Client: The target is a HEAT repeat domain-containing protein: MSCATSEAALVALDQIDRDHYADRLEAVLSDDHHAARRNALISLFKLRGEDVLDDAIGLAADPSDRVRKWAAHVLGGIDDDRARTTLEGLAMSDDSDIVALTARHARSVDPDRFRRRFAGALEEGDTLLPGEDLLNRQPTL

The starting antibody Fv is: VH: DVQLQESGPGLVKPSQSLSLTCSVTGYSKIKSIAKNWIRQFPGNKLEWMGYIAYEEETKYNPSLKNRVSITRDTSKNQFFLKLNSVTAEDTARYYCTRWGIRFAYWGQGTLVTVSA VL: DIVMTQSQKFMSTSVGDRVSITCKASQNVFPLVAWYQQKPGQSPKLLIYSTTSRATGVPDRFTGSGSGTDFTLTINNMKSEDLADYFCQQNGRRRYTFGAGTKLELK

Modelled complex:
Amino acid sequence: MSCATSEAALVALDQIDRDHYADRLEAVLSDDHHAARRNALISLFKLRGEDVLDDAIGLAADPSDRVRKWAAHVLGGIDDDRARTTLEGLAMSDDSDIVALTARHARSVDPDRFRRRFAGALEEGDTLLPGEDLLNRQPTL
Amino acid sequence: DVQLQESGPGLVKPSQSLSLTCSVTGYSKIKSIAKNWIRQFPGNKLEWMGYIAYEEETKYNPSLKNRVSITRDTSKNQFFLKLNSVTAEDTARYYCTRWGIRFAYWGQGTLVTVSA
Amino acid sequence: DIVMTQSQKFMSTSVGDRVSITCKASQNVFPLVAWYQQKPGQSPKLLIYSTTSRATGVPDRFTGSGSGTDFTLTINNMKSEDLADYFCQQNGRRRYTFGAGTKLELK
Repeated sequence: MSCATSEAALVALDQIDRDHYADRLEAVLSDDHHAARRNALISLFKLRGEDVLDDAIGLAADPSDRVRKWAAHVLGGIDDDRARTTLEGLAMSDDSDIVALTARHARSVDPDRFRRRFAGALEEGDTLLPGEDLLNRQPTL
Repeated sequence: DVQLQESGPGLVKPSQSLSLTCSVTGYSKIKSIAKNWIRQFPGNKLEWMGYIAYEEETKYNPSLKNRVSITRDTSKNQFFLKLNSVTAEDTARYYCTRWGIRFAYWGQGTLVTVSA
Repeated sequence: DIVMTQSQKFMSTSVGDRVSITCKASQNVFPLVAWYQQKPGQSPKLLIYSTTSRATGVPDRFTGSGSGTDFTLTINNMKSEDLADYFCQQNGRRRYTFGAGTKLELK
């Protein structure tokens, strides 16, 4: 078997592993605990970028202001009219001051520049938002 | 498949309290963002009554003027509705729901009649 | 509170038609609008969330659209099993309100 065939097989196995991880994270978006939902959204944004748009929009209506805050951050990194309109709604009418403030800030930045800063922090080993416990989450206060 | 079931008295007298339980059948452990009570009046009008989230955070429809409370028992995977000071206008089919990001599970609903 | 208005209580249609059911919000709730289907004797079933996103298992002949205060559920290639009541719902302030419903009937 040639080296090219072996390399193709290794790439396919890596993609399957990433897809399984992402599928498991998608299930966690509906978890009982806000910290799990928050961390799952952040991890999915790191993995899939703008493909999380619909989930981020849905989580902008989450009962937890911690989840809504991070939905606003993620939406700020997506160049899309629905993202911008959702941020406007949060900025104008959310009952949490921190969510409204976060959304106002996210509306004022270039989505592409914001997303690159977020991705750059990940590439340099920033551990701001660890993903290891998302699939085995515990209640947090 | 997820199955939610409402249970409680089908007939309640005016001025009393209405109490309902939402249960999950089988061995399923459902995870959901919000646990809601929604009622449907004669004539099909739907009204959201409120929700409870895991951290005991609750939000209620203001039109119910603090007559409503929603609580949960995590160990039994149940949540509850209490509606105080009922009148005939509270006669409706009461649904419990569990909502996630891409799904909404509804019970089959239980009819509650408020009559003297 | 935000009022969701479905101005048509009844709509007549035929199998194979394209049907559009409209909903108007008293305030801008875009994009946090959902659509529910309810068949006789059944609970409501989620079809569309966030204005355009289909819920799990919903056929692609159901599409949602809208912006600002105006929202539409479209059924392409109408089938007999689509005869039901349809409700819009806003969730933009987590104080959910529903439209009064539109009943879809055969001509």

Consultant: All structures and mutation effects here are computed predictions, not measurements.

Client: Numbering each chain sequentially, with H: for heavy, L: for light and no prefix for the target, take H:A104->E. This CDR-H3 alanine has no stable target contact. Does the mutation change the binder's hold?

Consultant: Yes, the predicted hold weakens. The glutamate finds no partner, while H:I101 gains L29 and L:L32 loses I57. These shifts don't clearly explain the decline.

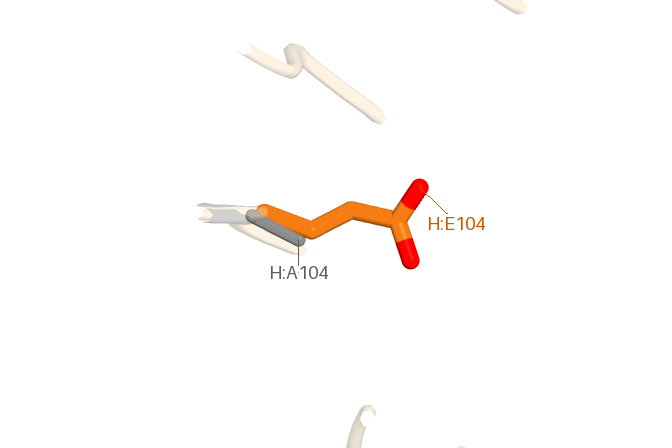
H:A104->E, with no target residue near enough to draw; close-ups show old side chains gray, new ones orange and target residues blue. Each close-up shows one of several predicted models, with close polar atoms joined by dashes; the text goes by what most predictions agree on, which may be fewer bonds.

Client: H:Y54 packs against D32 and H33, and H:R102 forms salt bridges with E26 and D55. Does H:Y54->G/H:R102->Y favour binding or disfavour it?

Consultant: The prediction strongly disfavours it, and no reliable pose emerges. Losing either the ring or the positive charge could be responsible.

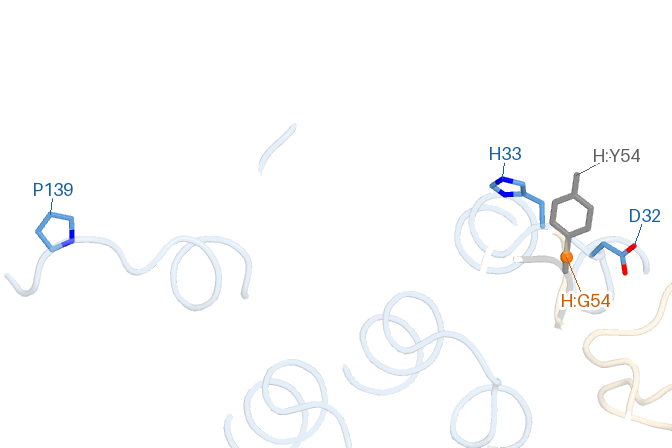
H:Y54->G with target D32, H33 and P139.

Client: H:G100 grazes S30, H:F103 packs against it, and L:S53 hydrogen-bonds to D54. How does H:G100->E/H:F103->Y/L:S53->A affect recognition?

Consultant: Predicted recognition suffers badly, with no trustworthy placement. Alanine lacks serine's hydroxyl, and glutamate may crowd S30, but the effects can't be separated.

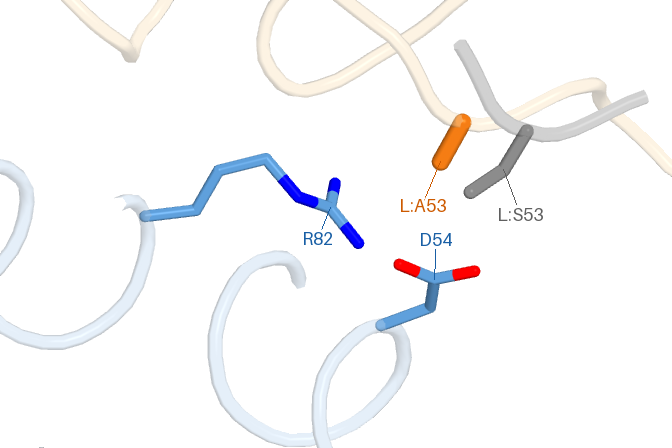
L:S53->A with target D54 and R82.

Client: H:I33 touches S30, R37 and P63, H:Y54 touches D32 and H33, and framework L:Y49 has no lasting contact. Which way does H:I33->L/H:Y54->D/L:Y49->K push binding?

Consultant: Sharply downward in the prediction, leaving the pose uncertain. One possible cause is repulsion between the new aspartate and D32.

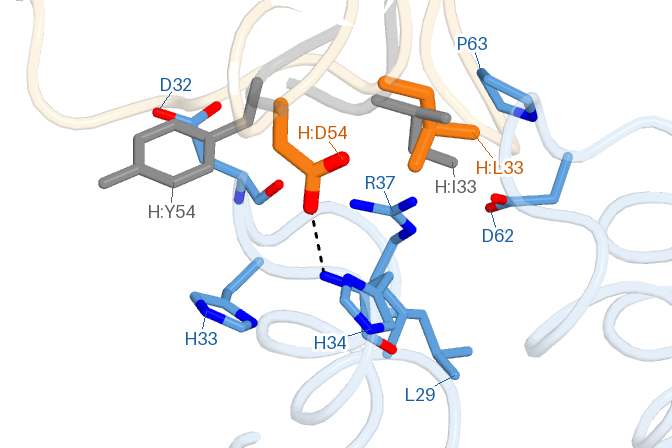
H:I33->L/H:Y54->D with target L29, D32, H33, H34, R37, D62 and P63.

Client: H:A53 rests on P63, and H:R102 pairs with E26 and D55. Would H:A53->G/H:R102->Y bind less well than the working design?

Consultant: Yes, far less well, the prediction says, and it can't settle on a pose. Tyrosine can't replace those salt bridges, though glycine's missing methyl may matter too.

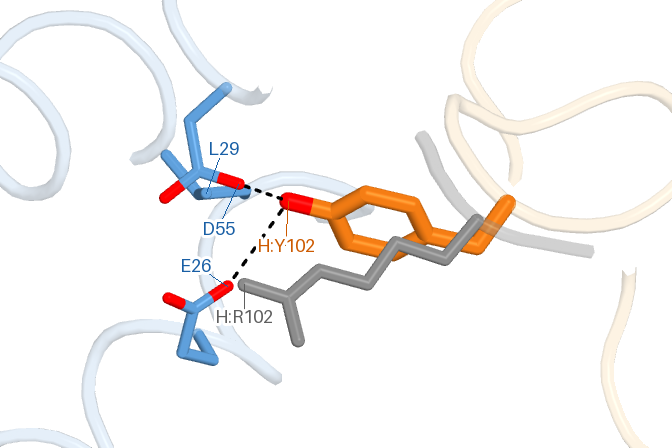
H:R102->Y with target E26, L29 and D55.

Client: With H:A53->I alone, at that same P63 contact, does the hold change?

Consultant: Yes, it is predicted to hold better, and this becomes the working design. Isoleucine still meets P63, probably covering more of its nonpolar ring.

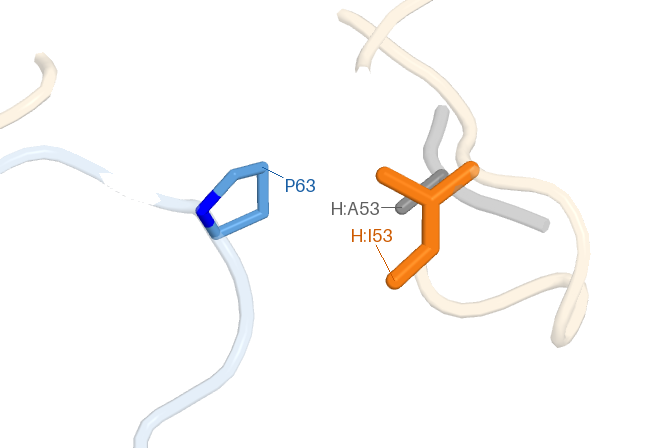
H:A53->I with target P63.

Client: H:I101 packs on G58 and L59 and makes a backbone hydrogen bond to S30. H:R102 pairs with E26 and D55, and L:S50 has a backbone hydrogen bond to R82. Does H:I101->H/H:R102->Y/L:S50->E favour binding?

Consultant: It is heavily disfavoured, with no dependable predicted pose. Histidine may suit that nonpolar patch poorly. All three designs containing H:R102->Y fare this way, which casts suspicion on it without isolating it.

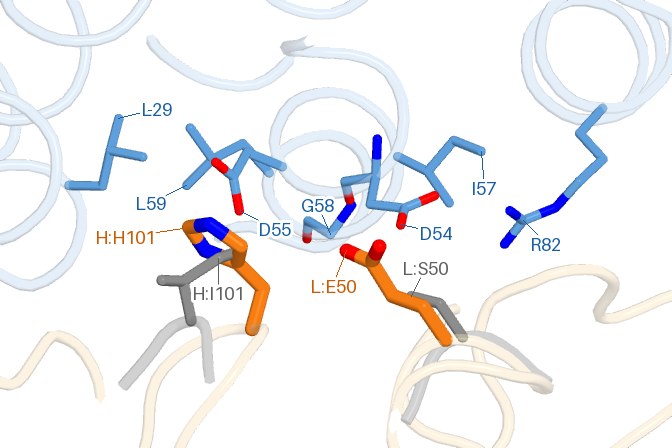
H:I101->H/L:S50->E laid onto the earlier design's pose, with target L29, D54, D55, I57, G58, L59 and R82.

Client: H:I101 has those same contacts, and L:P31 sits against I57 and T86. What does H:I101->L/L:P31->L do to recognition?

Consultant: Predicted recognition improves, and both mutations join the working design. H:L101 keeps its predecessor's contacts and adds L29 and D55. L:L31 packs on R82 and T85, while L:F30 trades R82 for E88 and G89. Broader packing plausibly outweighs the loss of L:S53's bond to D54 and L:R94's contact with A61, though neither leucine can take sole credit.

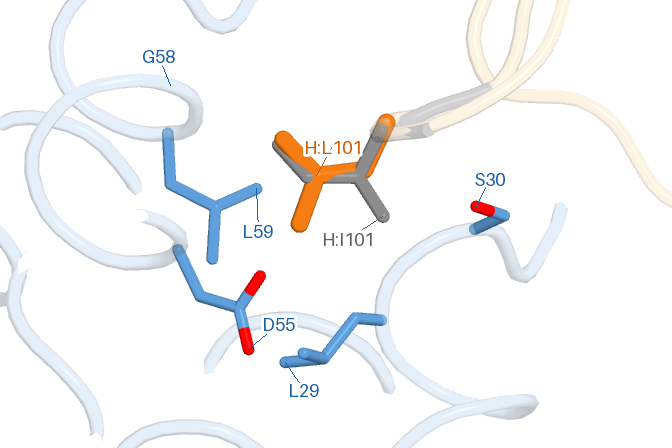
H:I101->L with target L29, S30, D55, G58 and L59.

Client: H:I53 packs on P63, H:L101 spans L29, S30, D55, G58 and L59, and L:N91 brushes A61. Where does H:I53->A/H:L101->I/L:N91->Y push binding?

Consultant: Downward, by prediction. Tyrosine packs on A61 and L:S53 regains D54, but alanine hardly reaches P63 and isoleucine loses D55. Undoing two earlier mutations likely explains the drop.

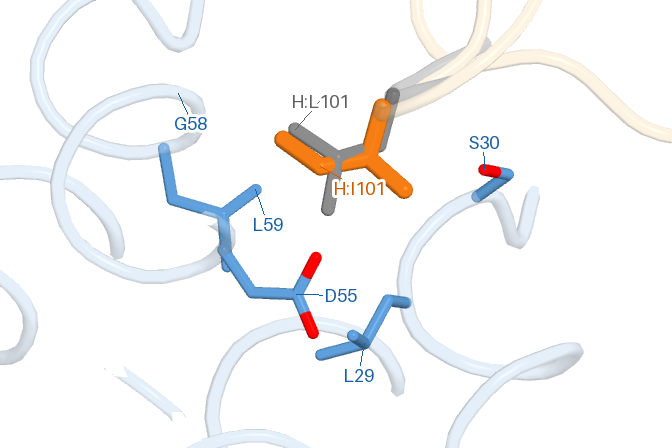
H:L101->I with target L29, S30, D55, G58 and L59.

Client: H:Y51 packs on P63, L:S50 skims I57 and G58, and L:S53 skims D54. Would H:Y51->D/L:S50->Y/L:S53->T bind less well?

Consultant: Yes, it is expected to. L:Y50 packs on I57 and G58 with a backbone bond to R82, and L:T53 hydrogen-bonds to D54. However, H:D51 leaves P63 and H:E55 loses its bond to H34's backbone. Those CDR-H2 losses may outweigh the gains.

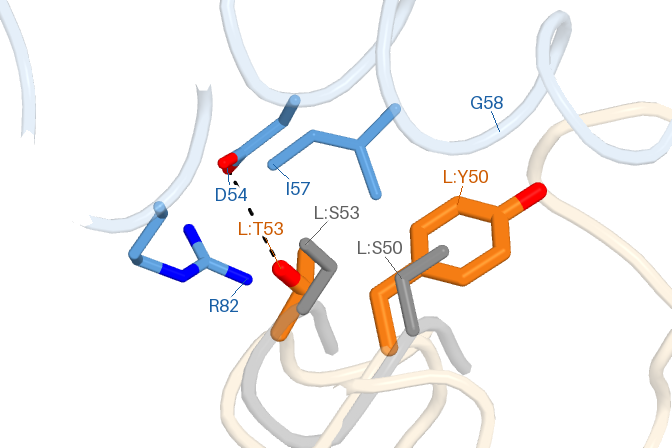
L:S50->Y/L:S53->T with target D54, I57, G58 and R82.

Client: H:E56 makes no steady contact. Does H:E56->G alter the hold?

Consultant: Not really; the prediction is about the same. Glycine makes no steady contact either, so the side chain seems dispensable. The working design stays.

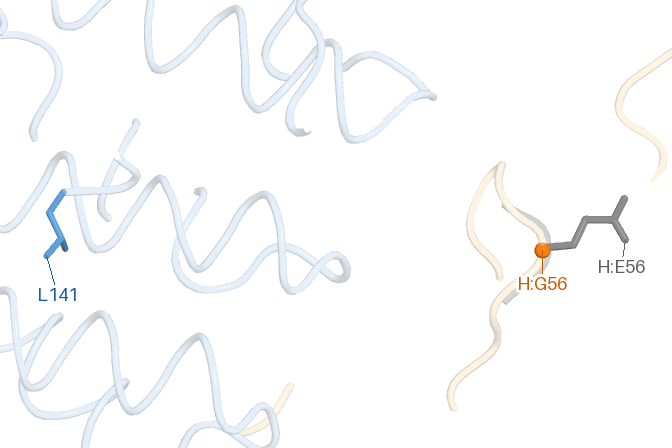
H:E56->G with target L141.

Client: H:S32 makes backbone hydrogen bonds with S30 and D32, and L:F30 lies across T85, E88, G89 and M92. Does H:S32->K/L:F30->V favour binding or disfavour it?

Consultant: It is strongly disfavoured, with no credible predicted pose. Lysine may crowd a close backbone approach, and valine may be too small to span that helix surface.

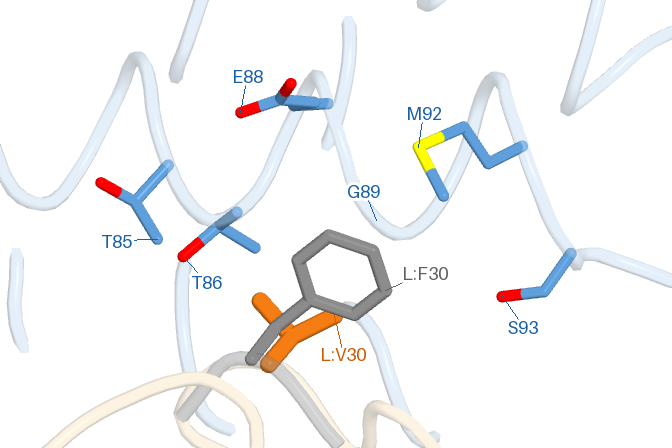
L:F30->V with target T85, T86, E88, G89, M92 and S93.

Client: H:A34 has no stable contact, L:L32 just reaches A61, and L:R93 packs on S93. How does H:A34->Q/L:L32->F/L:R93->N affect recognition?

Consultant: Recognition is predicted to improve, making this the working design. H:Q34 reaches P63 and L:F32 packs on A60, A61 and T86, while L:N93 lets go of S93. The larger side chains may fill gaps, but their shares are unknown.

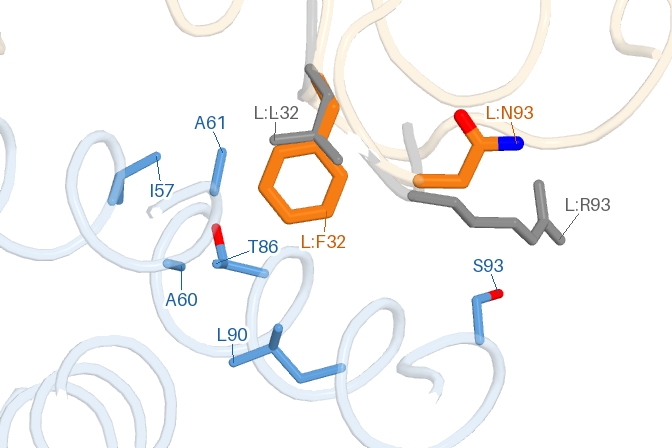
L:L32->F/L:R93->N with target I57, A60, A61, T86, L90 and S93.

Client: H:E56 has no steady partner, H:R102 pairs with E26 and D55, and L:N91 grazes A61. Which way does H:E56->G/H:R102->K/L:N91->Y push binding?

Consultant: Predicted binding stays put, as does the working design. Glycine stays out of contact, and tyrosine packs on A61 without evident benefit. Lysine keeps both salt bridges, suggesting that charge is what counts there.

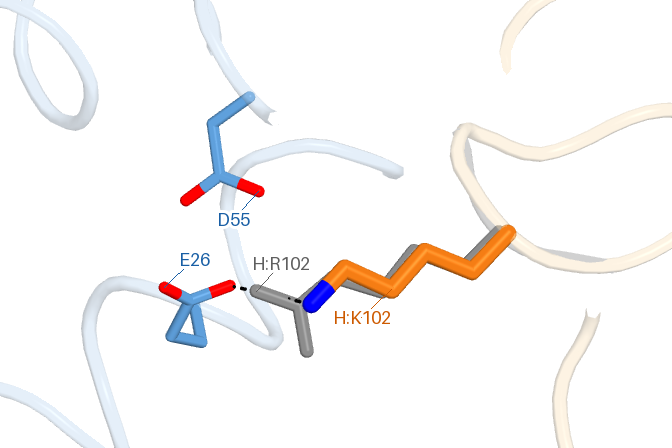
H:R102->K with target E26 and D55.

Client: H:Q34 touches P63, and L:T52 hydrogen-bonds to R82. Would H:Q34->M/L:T52->S bind less well?

Consultant: No, about as well in the prediction, so neither is kept. Methionine still packs on P63, serine only brushes R82, and H:K59 loses its salt bridge to D95. Those two polar links seem not to be decisive.

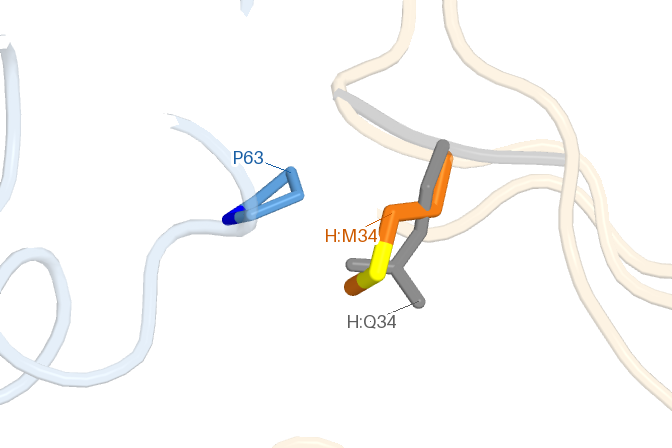
H:Q34->M with target P63.

Client: H:R102 pairs with E26 and D55, L:F32 covers A60, A61 and T86, and L:S53 skims D54 and R82. Does H:R102->K/L:F32->L/L:S53->T change the hold?

Consultant: Not appreciably in the prediction, so the working design stands. Lysine keeps both salt bridges and threonine packs on D54, while leucine only grazes A61 and H:Q34 loses P63. Either the changes offset each other, or those packing contacts matter less than they appear to.

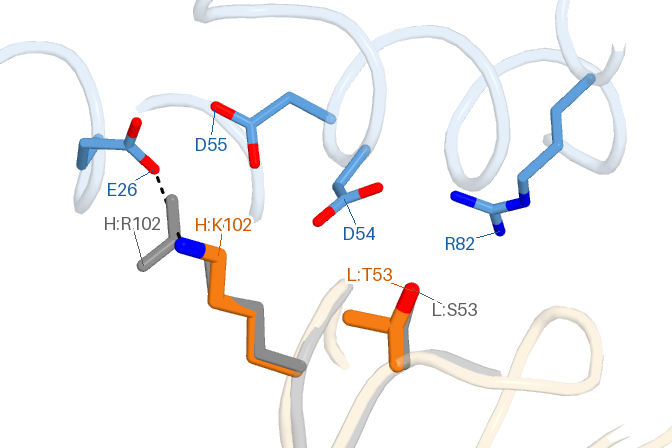
H:R102->K/L:S53->T with target E26, D54, D55 and R82.

Client: Which design is best overall?

Consultant: The one carrying H:A34->Q/H:A53->I/H:I101->L/L:P31->L/L:L32->F/L:R93->N. It has a confidently modelled interface and is predicted to bind far better than the start: VH: DVQLQESGPGLVKPSQSLSLTCSVTGYSKIKSIQKNWIRQFPGNKLEWMGYIIYEEETKYNPSLKNRVSITRDTSKNQFFLKLNSVTAEDTARYYCTRWGLRFAYWGQGTLVTVSA VL: DIVMTQSQKFMSTSVGDRVSITCKASQNVFLFVAWYQQKPGQSPKLLIYSTTSRATGVPDRFTGSGSGTDFTLTINNMKSEDLADYFCQQNGNRRYTFGAGTKLELK

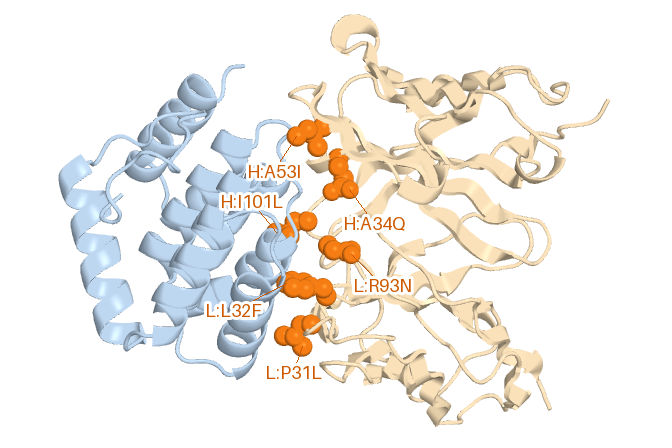
The final complex, with the target pale blue, the binder pale orange and side chains that differ from the start as orange spheres.

Client: What does this target want from a binder?

Consultant: The predictions favour nonpolar coverage of P63, most clearly by H:I53, alongside H:I33 and H:Y51. They favour a positive side chain, arginine or lysine, at H:102 facing E26 and D55. Leucines at H:101, against L29, G58 and L59, and at L:31, against R82 and T85, help as a pair.

The best design also keeps small H:S32 near S30, aromatic H:Y54 on D32 and H33, and aromatic L:F30 on the helix from T85 to M92. Salt bridges link H:K31 to D31 and L:R94 to D94 and D95, though no mutation probes them. H:34, H:56 and L:32 appear more tolerant.

The predictions argue against glutamate at H:104. From combined mutations only, they also warn against tyrosine at H:102, bulk at H:32, and losing the rings at H:51, H:54 or L:30.